# A helical minibinder and its interface with a peptidase S74 domain-containing protein

The target was a peptidase S74 domain-containing protein from the Burkholderia cepacia complex, possibly a single domain of it: MNSDAAIKTQIQTIDCATEKIKRLRGVTYVMKADKQRLSQVGVIAQEVAEAFPEAVSETGMQIDETGASVERGGRPMLSVNYSALIGPLIQAFKELEARVSALEG

The starting design was a 90-residue minibinder: DELLETILRLIRIFEEIAENQDPSDGAEAAEEALDAIDDEDLREAGENFIESGERFEDEGEGEGDFYEYLVNFLANQLELLERALEELLS

The predicted pose of the binder on its target:
């Protein structure tokens, strides 16, 4: 993964990272198509997109309102890139560090 | 004051884990955080997290599993330390 500053532009430090991370809720769920009905843990891509749209991508599949695959007239199915949330988490800890450091004085 | 210093040190440890993407010392740091805060519900959650980390290491397959584990770990530790700070300041 390329991280060199020379290949990046419009670099901005994430603001209010702690508040944004707190808006991501962990959920349990069962995939509608899973015949084994396995309970899984994760987050909801649409909720992630409100705080960190950069961590959400389209999978190329179109789905209707029920989540069924369609050829047209649907919307893109979304997915979460968890590795993209590491930067926000780094900033959230830095924000908390600053709060605590200020209290020590 | 000792609790505040402990919280600050733990914040820095978890920040380093996130920056290095290397949770090798994560279980030890998480247990230390739980010991400092003395909260039974959070202790149980922290122990479950340690057990979950062992499963991700053993599976070694889906590339997304590691980052899902790391994100969940760090988010939980962030919440734990924020709650500890709120209790200290209340």

The site centred on a target helix that presented the hydrophobic residues I86, L89, I90, F93, L96, V100 and L103, bordered by the charged K94, E97 and E104. Binder helix 1 lay along this charged border. Binder helix 4 ran from target Y82, past target I21 and K22, to target L103. All structures were predicted, and each change in binding was computed from them rather than measured. Every variant was compared with its parent, the best design up to that point.

## Along helices 1 and 4

With L4->V, E15->L, A75->I and L78->V made together, computed binding went up. Binder E15 had formed a salt bridge with target K94 but sat near the like charge of E97. Leucine removed that repulsion and reached target I90 while staying against F93 and K94. Binder I75 met target L24, whereas alanine had only grazed L89. The smaller valines gave up contacts, V4 with target V100 and L103, and V78 with target A92 and L96, and both binder salt bridges to K94 disappeared. New hydrophobic contacts may have outweighed these losses, although no single mutation could be credited. This variant became the parent.

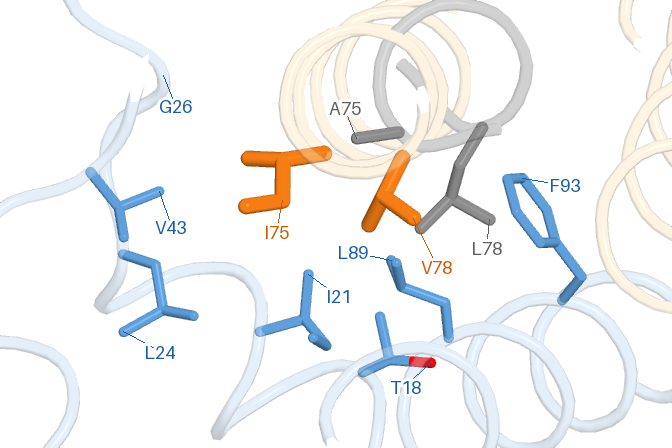
Binder mutations L78->V and A75->I, with old side chains in gray, new ones in orange and target residues, including I21, L24 and F93, in blue. Here and below, any dashes link polar atoms that lie close in one sampled model; the description keeps to bonds found in a majority of the models.

The pair N76->T and L88->M was expected to give a much weaker binder. Threonine lost the asparagine's marginal contact with target G26, as did neighbouring binder N72 its closer one, while methionine kept the contact with target L103. A β-branched threonine may have disturbed helix 4, but the two mutations were not separated, and neither was kept.

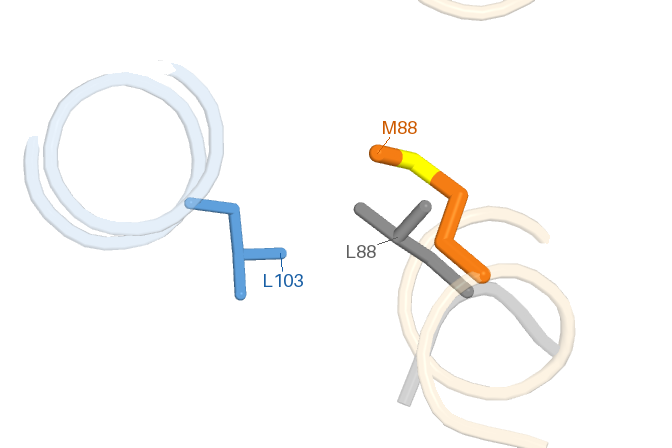
Binder mutation L88->M beside target L103.

Computed binding fell sharply with V71->T and N72->R. Binder V71 had rested against target Y82, L85 and L89; threonine hydrogen-bonded to the Y82 backbone but no longer reached L89. Arginine stayed beside target V41 and lost the asparagine's contact with G26 and its hydrogen bond to the G42 backbone. Either that loss or the placement of a hydroxyl among hydrophobic side chains could have been responsible.

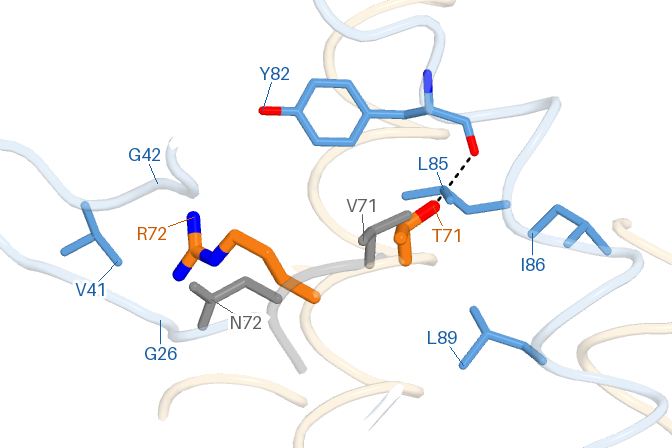
Binder mutations V71->T and N72->R with target V41, G42, Y82, L85 and L89.

L74->F alone lowered computed binding. Both side chains lay against target L89 and F93, so a change of partners did not explain the result. The rigid ring may have fitted this space less well than leucine.

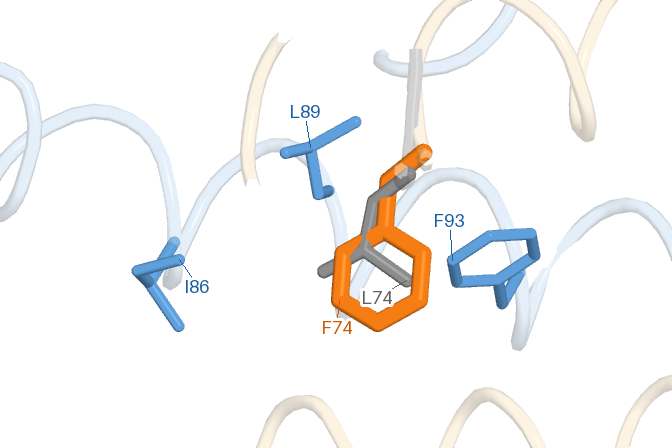
Binder mutation L74->F with target I86, L89 and F93.

The variant carrying Q77->G and L85->I was expected to be a stronger binder. Glycine gave up most of the glutamine's contact with target F93, and isoleucine touched target R99 and V100 just as leucine had. The contacts offered no clear reason for the gain, though removing a polar side chain beside F93 may have contributed. Both mutations were carried forward.

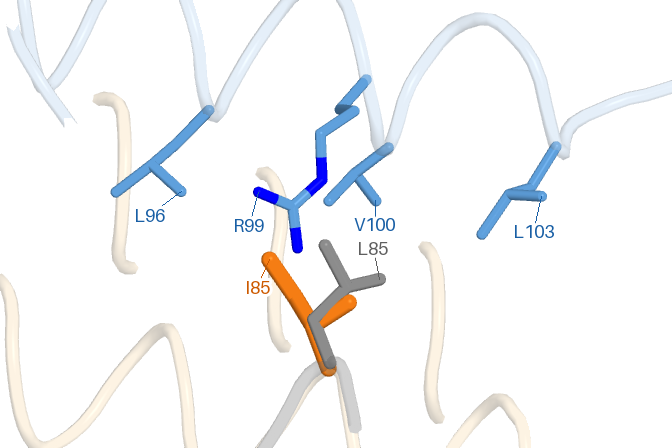
Binder mutation L85->I with target L96, R99, V100 and L103.

## Target F93 and its surroundings

V78->L, which restored the starting residue, left computed binding about the same. Leucine added target A92 and L96 to the valine's contacts with I21 and F93. The wider reach brought no predicted benefit, and the parent kept V78.

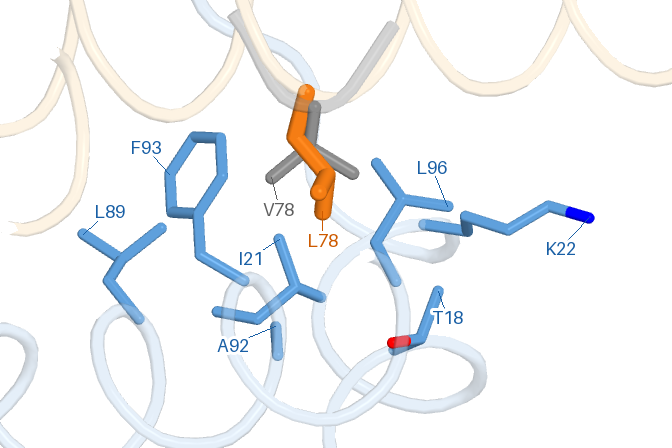
Binder mutation V78->L with target I21, A92, F93 and L96.

Computed binding went down with L74->N. Asparagine still touched target L89 and F93, but its amide probably suited that hydrophobic surface poorly, since burying a polar group is costly without a hydrogen-bond partner.

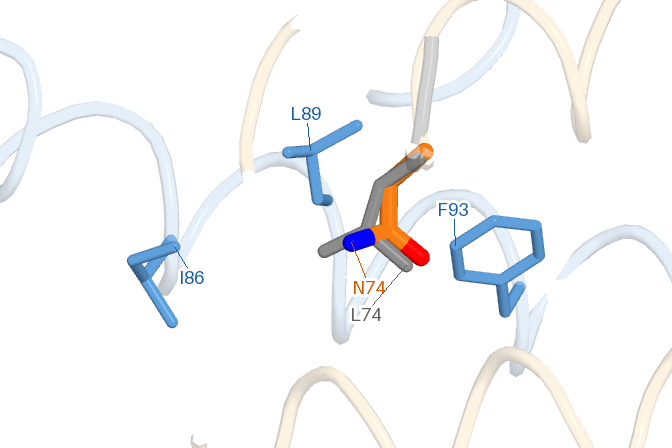
Binder mutation L74->N beside target I86, L89 and F93.

A weaker binder was predicted from the combination of L74->W, N76->H, L81->V and L88->M. Tryptophan reached target I86 as well as L89 and F93, and histidine engaged target G26 more fully than asparagine had. Valine retained target L96 but lost F93, and methionine remained on target L103. In helix 1, binder L8 lost target S101 and E104, and binder I11 lost V100. The bulky indole may have shifted the binder, though its effect was not isolated.

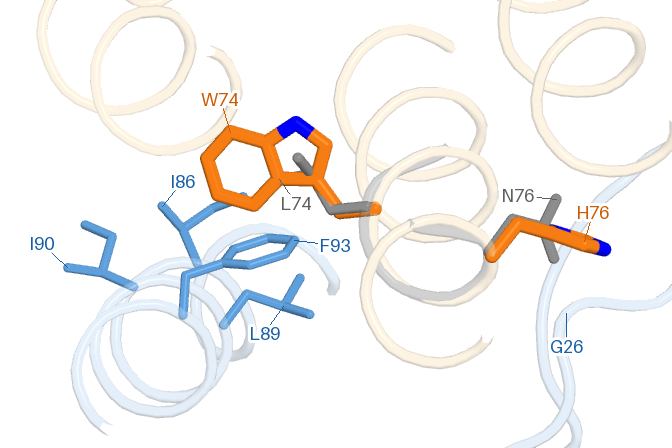
Binder mutations L74->W and N76->H with target G26, I86, L89 and F93.

Together, E19->V, Q21->L, N72->Q and E82->Y reduced computed binding. Binder E19 had touched target I90 and Q21 had brushed I86, but neither replacement held a steady contact. Glutamine at 72 kept a hydrogen bond to the target V27 backbone and lost the one to G42. Tyrosine stayed against target K22 and L96 but could not form the glutamate's salt bridges with K22 and R99. The lost polar interactions were a plausible cause.

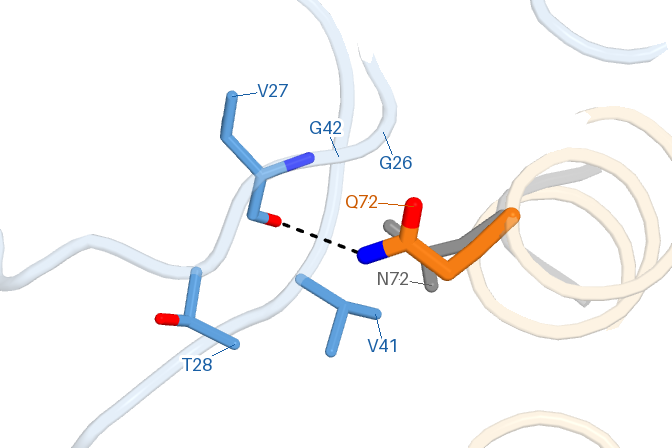
Binder mutation N72->Q with target G26, V27, V41 and G42.

L74->I was expected to make a much weaker binder. Isoleucine contacted target L89 and F93, as leucine did, and the contacts did not account for so large a drop. Because the two residues are hydrophobic isomers, the result suggested that shape mattered here, which also fitted the losses with phenylalanine and asparagine.

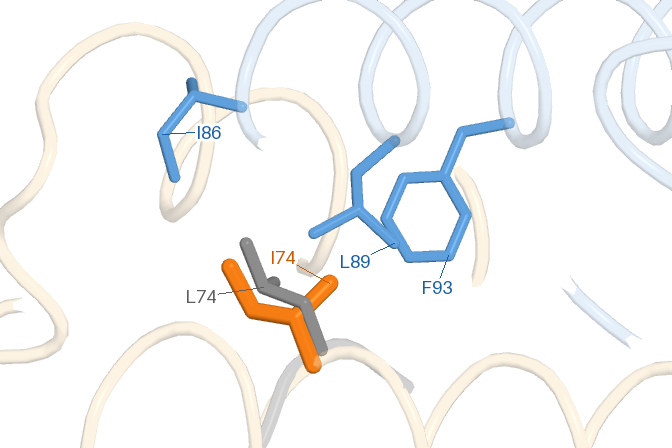
Binder mutation L74->I next to target I86, L89 and F93.

## The patch at target V41 and Y82

Computed binding was essentially unchanged by Y69->A. Removing the ring left little of its contact with target V41. Binder N48 and E68 came into contact with V41, however, and E68 formed a hydrogen bond to target Y29, which may have compensated. The parent retained Y69.

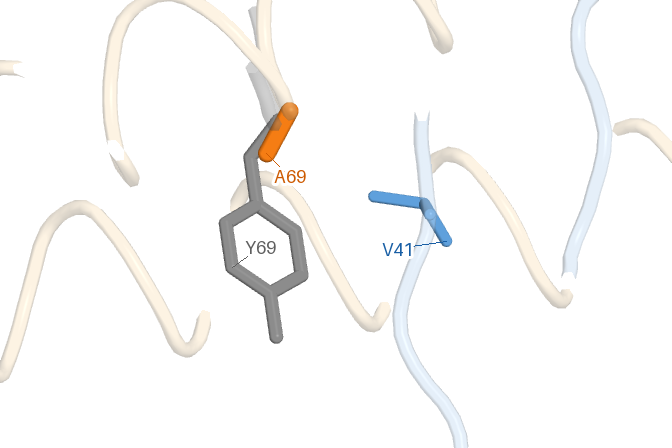
Binder mutation Y69->A beside target V41.

V71->Y sent computed binding steeply down. Tyrosine kept target Y82 and L89 but exchanged L85 for I86, and binder L8 lost target E97 and S101. The ring was probably too large for the space valine occupied. Along with the earlier variant containing T71, this pointed to a preference for a small, nonpolar side chain.

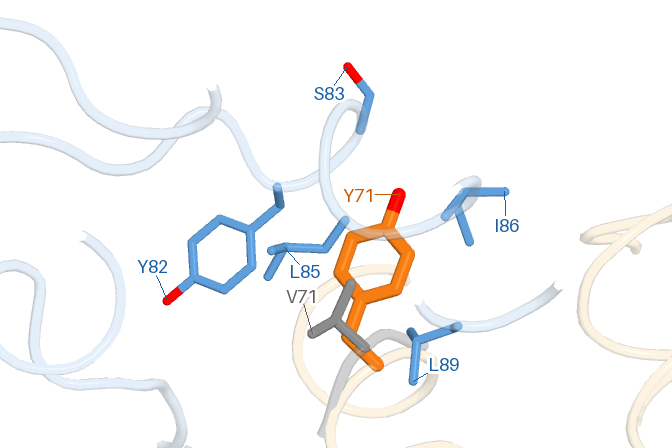
Binder mutation V71->Y with target Y82, L85, I86 and L89.

## Across the site from target E104 to Y82

The V4->I variant was expected to bind about as well as the parent. Isoleucine added target L103 to the valine's contact with E104, but extra contact at this end of the site appeared to matter little, and V4 stayed.

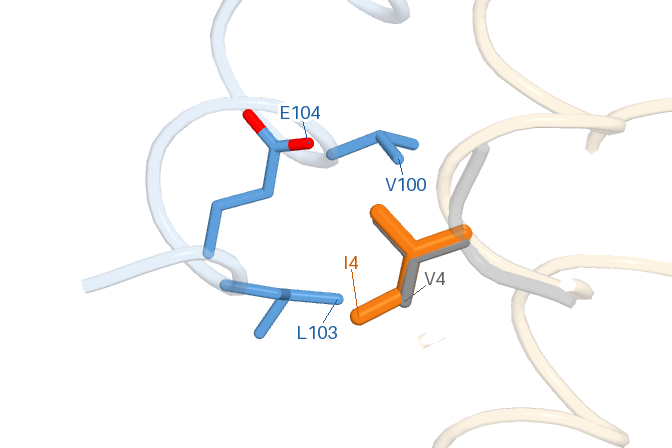
Binder mutation V4->I with target V100, L103 and E104.

With V78->E, computed binding held level. Glutamate touched target I21 and F93 as valine had, perhaps using its methylene groups while the carboxylate stayed near solvent. Binder position 78 thus tolerated both a larger hydrophobic residue and a charged one. The mutation was not adopted.

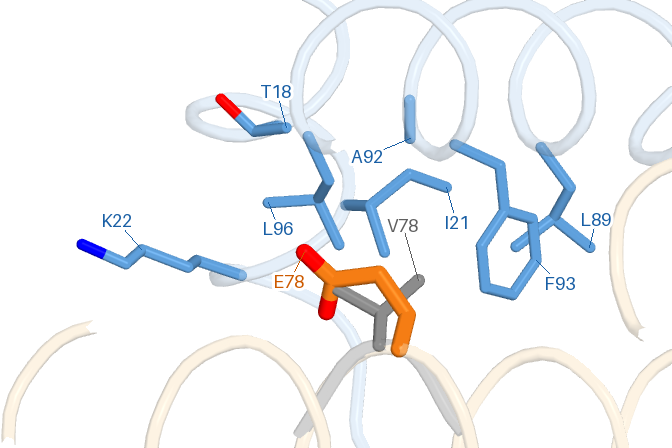
Binder mutation V78->E with target I21, K22 and F93.

E68->P raised computed binding. Proline lay against target Y82, like the glutamate before it, and no contacts were gained; helix 1 even lost some with target E97, V100 and S101. The contacts therefore left the gain unexplained. Proline is often tolerated near the start of a helix, where this one sat, and its ring may have stiffened the backbone or suited the aromatic Y82. This variant became the parent.

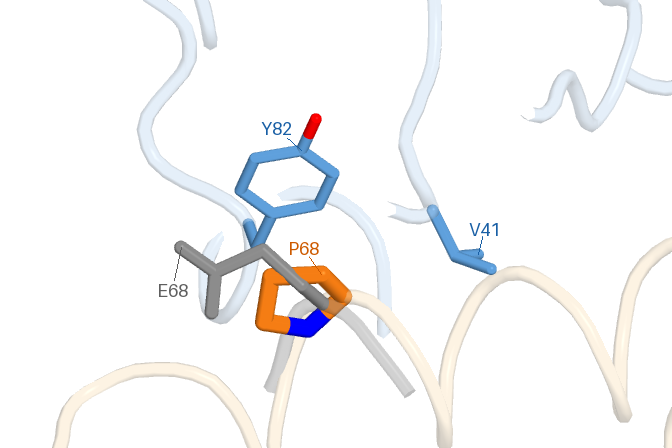
Binder mutation E68->P with target V41 and Y82.

The set Y69->W, L74->F, L81->Y and L88->F was expected to yield a far weaker binder. In the parent, Y69 had touched target V41, L74 target L89 and F93, L81 target F93, and L88 target L103. The variant could not be placed reliably on the target, so its contacts were unknown. Larger aromatic groups may have crowded the interface, and L74->F had already been unfavorable alone.

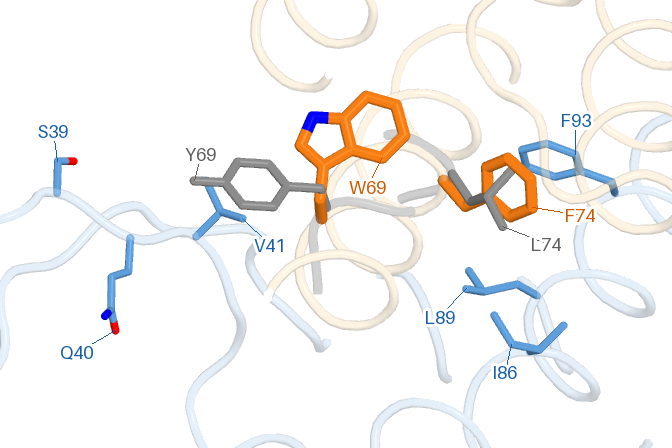
Binder mutations L74->F and Y69->W with target Q40, V41, L89 and F93.

## The interface as a whole

The best design overall was the E68->P variant, which also carried L4->V, E15->L, A75->I, Q77->G, L78->V and L85->I. It was expected to be a much stronger binder than the starting design, and its interface was predicted with confidence.

Its sequence was: DELVETILRLIRIFLEIAENQDPSDGAEAAEEALDAIDDEDLREAGENFIESGERFEDEGEGEGDFYPYLVNFLINGVELLERAIEELLS

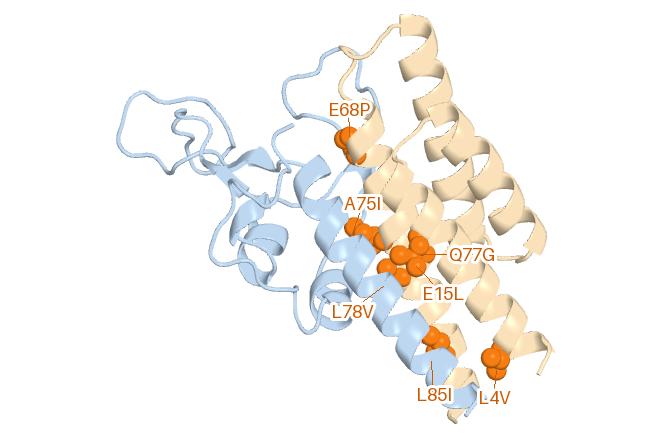
The whole final complex, with the target in pale blue, the binder in pale orange and side chains that differ from the start as orange spheres.

The predictions favored a binder that covered the target's hydrophobic helix with closely fitting aliphatic side chains. The clearest preferences were for leucine at binder position 74, against target L89 and F93, and a small nonpolar residue such as valine at 71, against target Y82, L85 and L89. Proline was preferred to glutamate at 68, beside target Y82. Binder I11, F14, L15 and L81 also surrounded target F93, while I75 and I85 extended the hydrophobic contact to target L24 and V100. Support for L15, I75, G77 and I85 came only from grouped mutations.

At the rim, the favored design kept binder N72 near target V41 and an acidic E82 paired with target K22 and R99, although these positions too were tested only in combinations. Binder positions 4, 69 and 78 tolerated the replacements tried singly. The predictions argued against aromatic, polar or β-branched residues at 74, a bulky or possibly a polar residue at 71, and several enlarged aromatics at once along helix 4. They favored a good fit around target L89 and F93 over simply touching more of the target.